# Shaping a nanobody against acylphosphatase

Our target is acylphosphatase from Pseudomonadota: MARTVHVIVFGKVQGVGYRAWTEYKARMAGLSGWVRNRRDGTVEALFSGEPDVVDAMAQACSRGPRLSAVEDVVTTEREEEPAPGFQVLPTA

We start from this nanobody, numbered sequentially along its chain: EVQLVESGGGLVQPGRSLTLSCAASGFLSRYRVVGWYRQAPGKQRELVAAISSKEPYYADSVKGRFTISRDNAKNSIYLQMNSLRPEDTALYYCAAHNREKSKTYWGQGTQVTVSS

Folding the sequences together gives this model.
């Protein structure tokens, strides 16, 4: 069964390559979903796929790319199933 | 581990305001991110708002209407809810995220009902 989680990443996470890093990691892991910056300074993502893979991706978000300084990551279960593939969405 | 107690819920008419409060046992400053979730009947719990040291997040459905704040000195978390709509009817939970243990602590919830 696919599992979908909504993720909010807090910290120094914009302008540090976070979205590109997330897209790369999610695609390599075979996950569907998306990532975007938010105007409030957070990074928002949705990851969907194999439960263990989704969990590992959410854990990886706590480290982020080299230049980031992640303060914390908040995950919430979602029922939605996004379209196949992984996208970078416009800033919201 | 922290215990959280929500208060301030009630029955209100659409368009009115409520302020929810959450009292934490222990030191709220130990938690980098705290927040509010809500759960309507038959639905999954959803993140409504969360706040880090200075940086708030709001779900799109409440953005512009709700304001989260925290007061570490008073061990309290607040949610100001303005322009309430029937869709905001839910049980509202205070939450604190422990990064080291990868665990979220929850309160028992306070009911908000928005109805004519």
């Amino acid at each position: 069964m696919a599992r979908t989680v909504h993720v909010i990443v807090f910290g120094k996470v914009q302008g540090v390559g976070y979205r590109a890093w997330t897209e790369y990691k999610a695609r390599m892991a075979g996950l569907s979903g998306w990532v975007r910056n938010r105007r409030d300074g957070t990074v928002e993502a949705l990851f969907s796929g194999e439960p263990d893979v989704v969990d590992a991706m959410a854990q990886a978000c706590s480290r982020g790319p080299r230049l980031s300084a992640v303060e914390d990551v908040v995950t919430t279960e979602r029922e939605e199933e996004p379209a196949p593939g992984f996208q970078v969405l416009p800033t919201a | 581990e922290v215990q959280l107690v929500e208060s301030g819920g009630g029955l209100v008419q659409p368009g009115r305001s409520l302020t929810l409060s959450c009292a934490a046992s222990g030191f709220l400053s130990r938690y980098r991110v705290v927040g509010w979730y809500r759960q309507a009947p038959g639905k999954q719990r959803e993140l409504v708002a969360a706040i880090s040291s200075k940086e708030p997040y709001y779900a799109d459905s409440v953005k512009g209407r709700f304001t989260i704040s925290r007061d570490n000195a008073k061990n309290s978390i607040y949610l100001q809810m303005n322009s309430l709509r029937p869709e905001d009817t839910a049980l509202y939970y205070c939450a604190a995220h422990n990064r080291e243990k990868s665990k979220t602590y929850w309160g028992q919830g306070t009911q908000v009902t928005v109805s004519s």

Nothing here is measured in a lab: the structures are predicted, and each effect is judged by the model's score for the interface.

## Step 1: Y57T

We begin in the binder's CDR2 with Y57T, which is far inferior by the score. The tyrosine rests against the target's I8, F10 and R38, and with threonine the model cannot place the nanobody reliably. A short side chain probably leaves that largely hydrophobic patch uncovered.

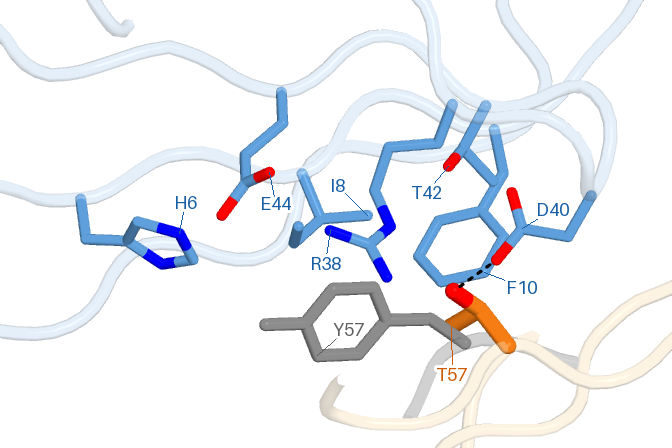
Y57T near target I8, F10 and R38, with the old side chain gray, the new one orange and target residues blue. Each close-up shows one of several predicted models, with close polar atoms joined by dashes; only those that persist from model to model count as bonds in the text.

## Step 2: S52F + R99H

Back on the starting design, S52F + R99H is predicted to be very harmful. In CDR2, S52 touches target F10 and hydrogen-bonds to E71. In CDR3, R99 bonds to the target backbone at S62, V70 and E71. The variant has no dependable pose, so we cannot tell which change is responsible.

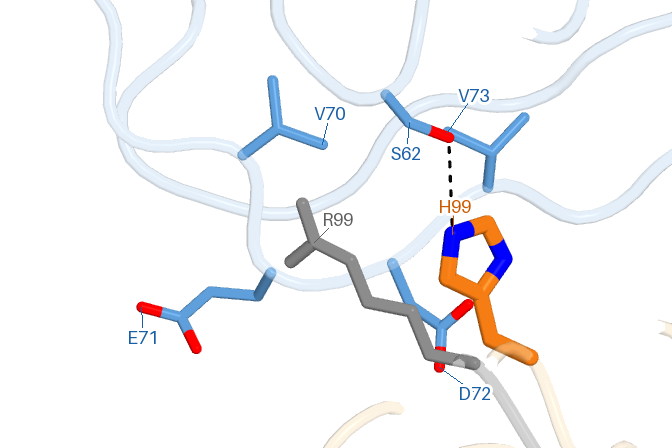
R99H beside target S62, V70, E71 and D72.

## Step 3: Y57I + R99V

With Y57I + R99V, the nanobody is less likely to bind than the starting design, by the model. Isoleucine still meets target I8 and F10 but trades R38 for D40. Valine touches target D72 without arginine's hydrogen bonds. The nanobody shifts, forming salt bridges to target E71 and D72 while its S52 loses the bond to E71. Apparently the gains do not cover the losses.

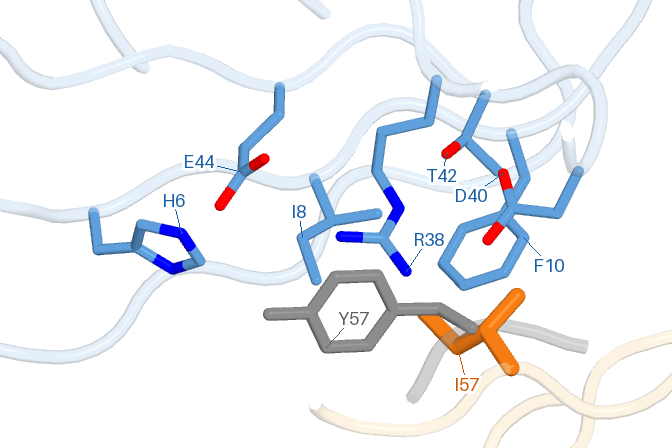
Y57I among target I8, F10, R38 and D40.

## Step 4: S53K + Y57R

Next, S53K + Y57R adds positive charge to CDR2 and is far inferior by the score. The binder's S53 holds target E71 through both backbone and side chain. You might expect lysine to suit that glutamate, but the ring at binder position 57 goes too, and no convincing complex emerges.

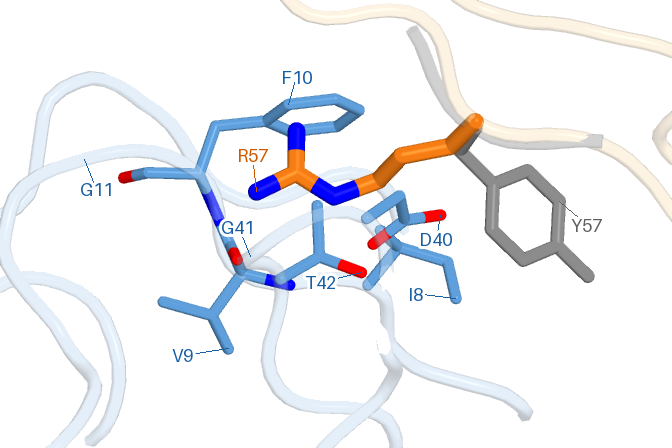
Y57R laid onto the earlier design's pose, near target I8, F10 and D40.

## Step 5: Y57R

What about Y57R alone? It is predicted to be very harmful, again with no trustworthy pose. Arginine presumably replaces the ring poorly against target I8 and F10, and it brings a like charge toward R38. This change could account for the previous result, leaving the effect of S53K unknown.

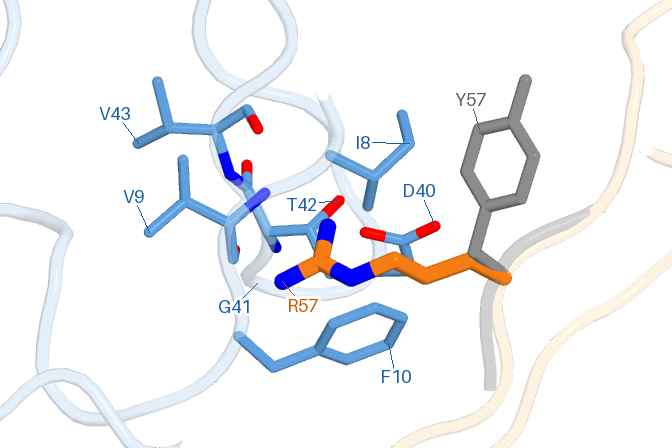
Y57R overlaid on the earlier pose, with target I8, F10, D40 and T42.

## Step 6: R32L + Y57G

The pair R32L + Y57G makes binding much less likely, by the model. R32, in CDR1, leans on target E71, but the variant's placement is too uncertain to show what leucine does. Glycine removes the whole side chain facing target I8 and F10, a plausible cause, though not isolated here. We keep the starting design.

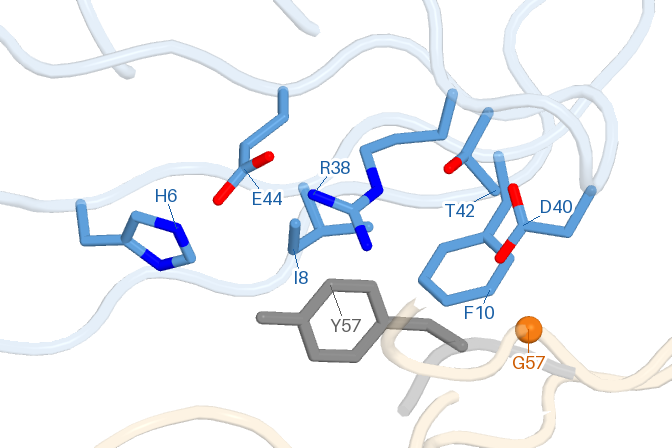
Y57G opposite target I8, F10 and R38.

## Step 7: R32N

Now R32N, in CDR1, is far superior by the score. Where arginine only rests against target E71, asparagine hydrogen-bonds to its backbone and also touches D72. In the binder's CDR3, H97 gains contact with target D72, and R99 with target E71. Even beside two acids, a compact backbone partner seems to fit better than a long cation. This becomes the best design so far.

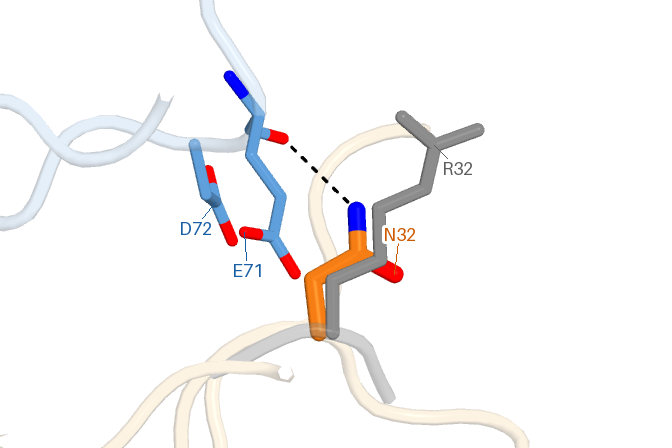
R32N next to target E71 and D72.

## Step 8: E55Q

On that background, E55Q in CDR2 is predicted to be helpful. The glutamate only grazes target F10 and D40, whereas glutamine bonds to the backbone of target G11 and G41. The likely reason is that an amide can donate hydrogen bonds, and it also removes a negative charge near D40. We carry it forward with R32N.

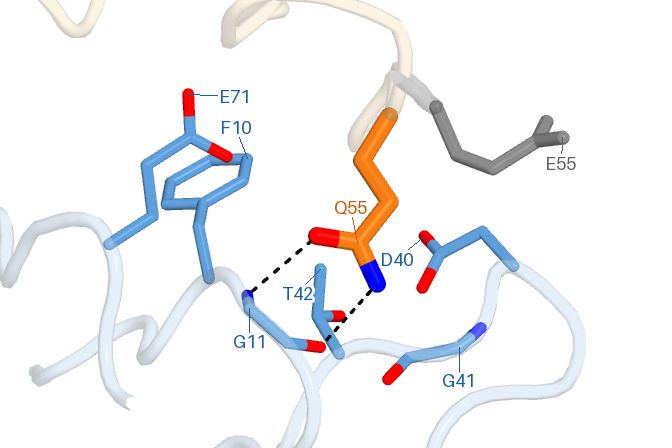
E55Q with target F10, G11, D40 and G41.

## Step 9: H97R

Over in CDR3, H97R is predicted to be harmless, leaving things about level. Histidine already hydrogen-bonds to target D72. Arginine makes a salt bridge there and reaches the backbone of V73, but the binder's N32 and Y37 lose their bonds to target E71 and T76, respectively. The trade appears to cancel out, and we keep histidine.

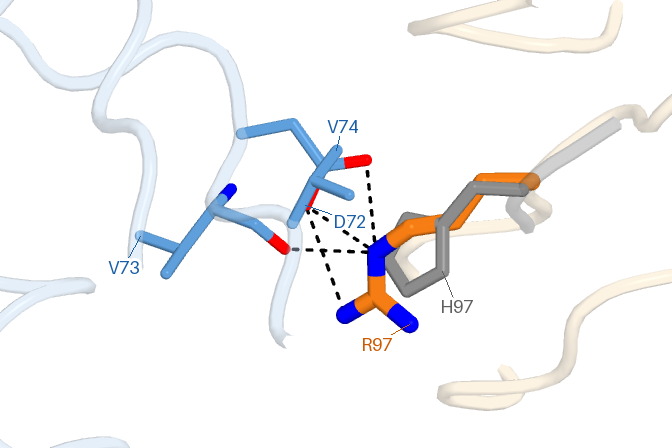
H97R alongside target D72, V73 and V74.

## Step 10: S52G

Returning to CDR2, S52G is inferior to the best design so far by the score. Serine sits against target F10 and offers its hydroxyl to E71, while glycine hardly reaches either. That small side chain seems to do useful work, and it stays.

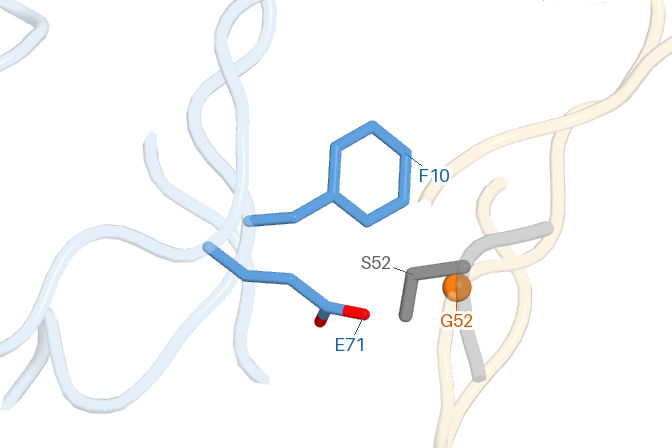
S52G near target F10 and E71.

## Step 11: R99Y

With R99Y in CDR3, the nanobody is less likely to bind, by the model. Tyrosine lies against target S62 and D72 and hydrogen-bonds to S62, and the binder's H97 gains a bond to the backbone of target V73. That apparently falls short of replacing arginine's bonds to the target backbone at S62, V70 and E71.

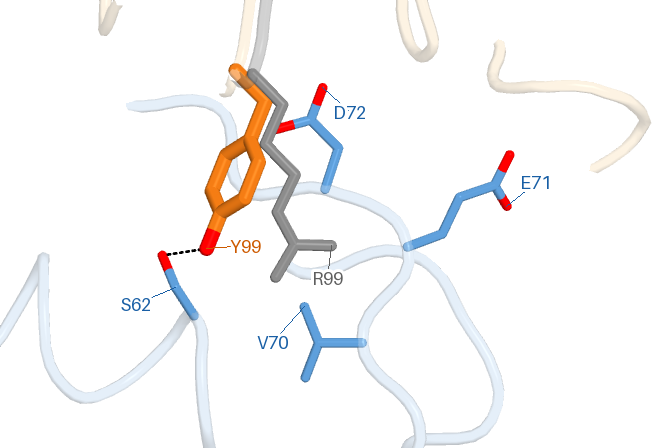
R99Y facing target S62, V70, E71 and D72.

## Step 12: A59Y

The CDR2 change A59Y is predicted to be harmful. Alanine just brushes target R38, and tyrosine finds no lasting partner. Meanwhile, the binder's framework Q44 stops resting against target E79. The added bulk may disturb how the nanobody sits, though the contacts do not show how. We leave it behind.

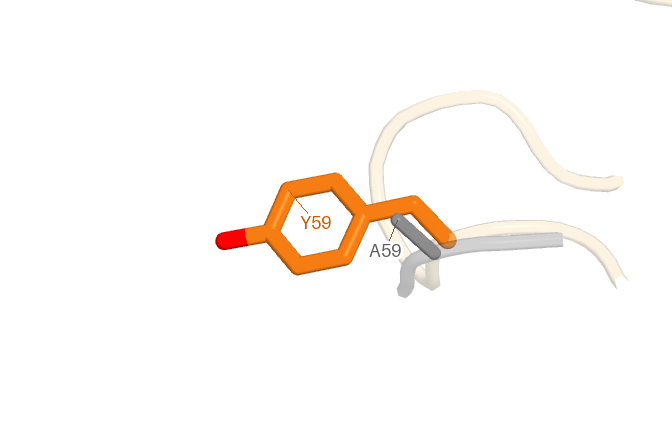
A59Y, with no target residue close enough to be drawn.

## Step 13: P56A + R99F

Changing CDR2 and CDR3 together, P56A + R99F is superior by the score. Binder position 56 only skims the target, whether as proline or alanine. Phenylalanine gives up arginine's hydrogen bonds and lays its ring against target S62, E71 and D72.

The ring may fit well, or removing proline may relax CDR2. Remember that the similar tyrosine is inferior on its own, and neither change here is tested alone. Both enter the best design so far.

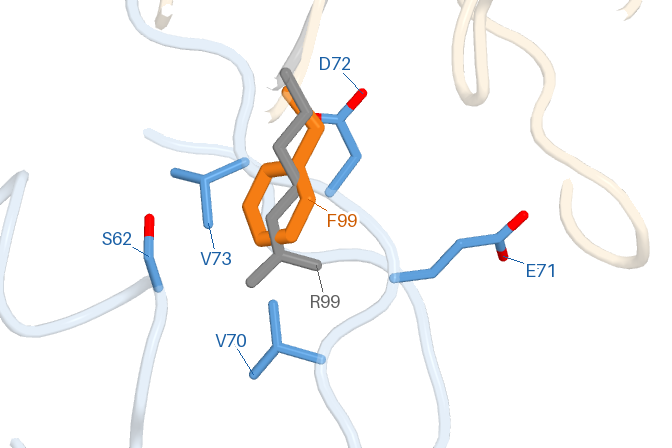
R99F beside target S62, E71 and D72.

## Step 14: Q55S

From there, Q55S makes binding less likely, by the model. Glutamine bonds to the backbone of target G11 and G41 and touches T42. Serine makes only glancing contacts, although the binder's A50 now meets target F10. Since serine is also neutral, glutamine's advantage probably involves its reach and its amide, beyond the absence of charge. We keep glutamine.

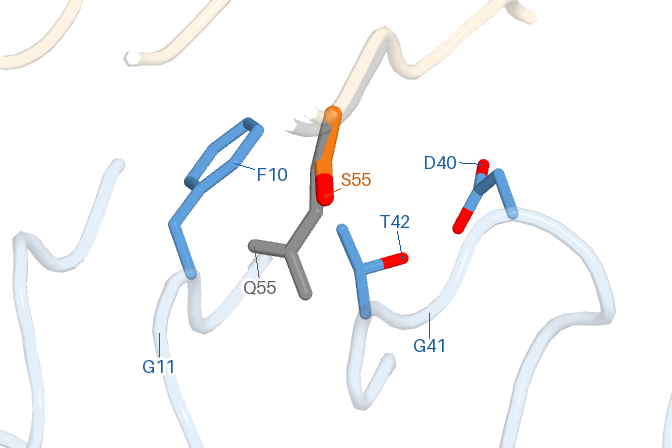
Q55S near target G11, G41 and T42.

## Step 15: V33R

In CDR1, V33R is far inferior by the score. Valine nestles among target F10, D72 and V74. Arginine gains a salt bridge to D72 and a bond to the backbone of V73 but leaves F10, and the binder's neighbouring N32 loses its hold on target E71 and D72. The long side chain seems to displace contacts worth more than those it adds.

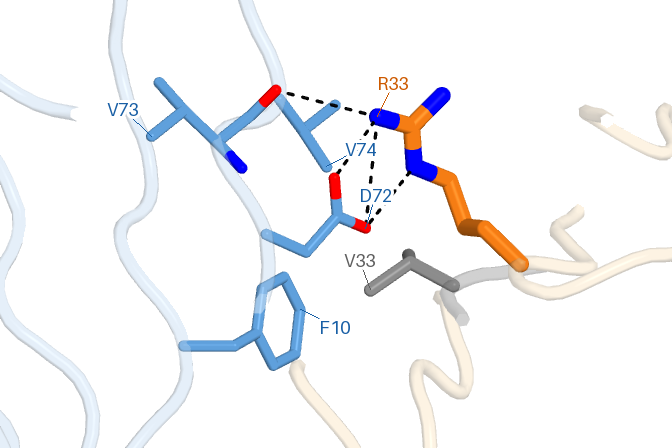
V33R among target F10, D72, V73 and V74.

## Step 16: S53Y + F99L

The combination S53Y + F99L is predicted to be very harmful. Tyrosine loses serine's bonds to target E71 and finds no stable contact, and the binder's S52 lets go of E71 as well. Leucine keeps target D72 but not S62 or E71. Both loops give something up, so we cannot blame either change alone, and we keep neither.

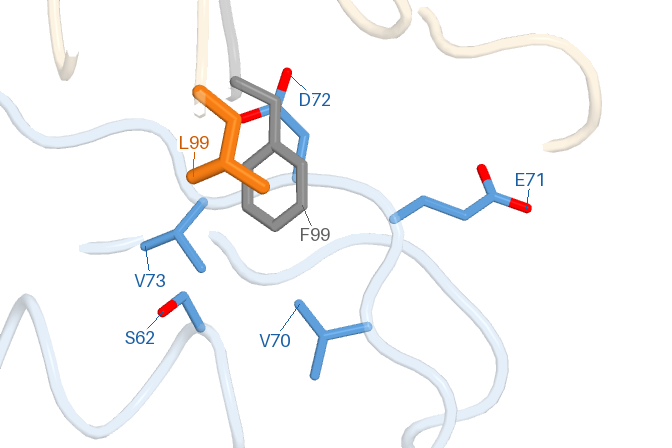
F99L with target S62, E71 and D72.

## Step 17: S52I

With S52I, the nanobody is much less likely to bind, by the model, and has no reliable pose. Isoleucine lacks the hydroxyl that serine offers target E71, and its branched side chain may crowd target F10. Together with the glycine result, this suggests a need for something both small and polar.

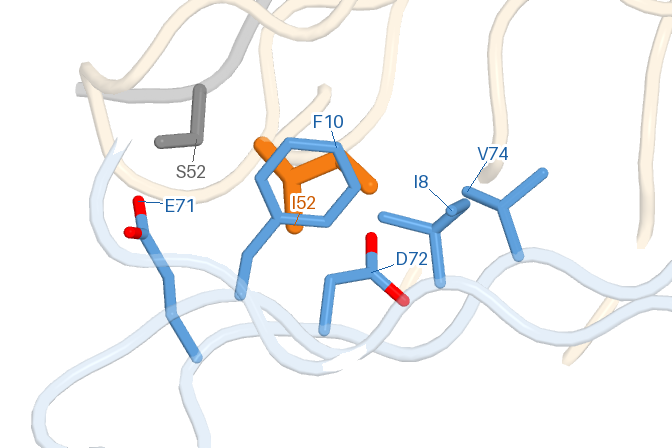
S52I laid onto the earlier design's pose, near target F10 and E71.

## What this target wants from a binder

The best design overall carries R32N + E55Q + P56A + R99F. It is far superior to the start by the score, and its interface is confidently predicted.

Here is its sequence: EVQLVESGGGLVQPGRSLTLSCAASGFLSRYNVVGWYRQAPGKQRELVAAISSKQAYYADSVKGRFTISRDNAKNSIYLQMNSLRPEDTALYYCAAHNFEKSKTYWGQGTQVTVSS

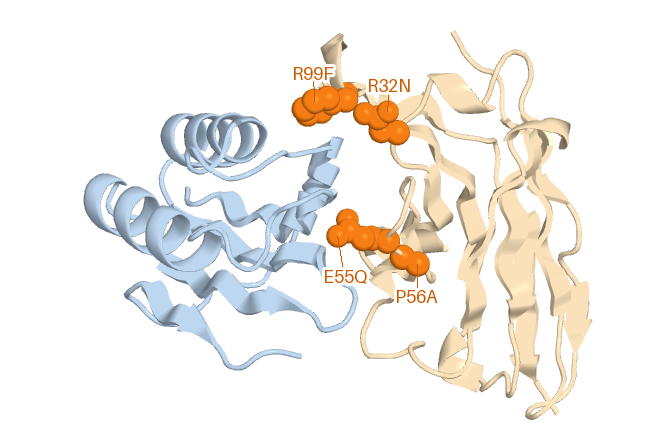
The whole final complex, with the target pale blue, the binder pale orange and side chains that differ from the start as orange spheres.

So what do the predictions favor? First, cover the target's hydrophobic strand residues, with the binder's aromatic Y57 over I8 and F10 and its compact V33 against F10 and V74. Every variant that replaces either one fares worse.

Second, offer neutral hydrogen-bonding groups of suitable length. The binder's N32, S52 and S53 gather around target E71, while its Q55 reaches the target backbone at G11 and G41.

Around that core, binder H97 bonds to target D72, and binder F99 lies across target S62, E71 and D72, though phenylalanine is supported only together with P56A. The framework makes contacts too, untested by any change: its Y37 meets target T76, its Q44 meets R78 and E79, and its D60 forms salt bridges with R36 and R38.

The predictions argue against bulk at binder positions 33, 52 and 59, and against trimming positions 52, 55 or 57. They also discourage adding positive charge simply because the target displays acids, since each new salt bridge here comes with lost hydrogen bonds and no predicted gain in binding.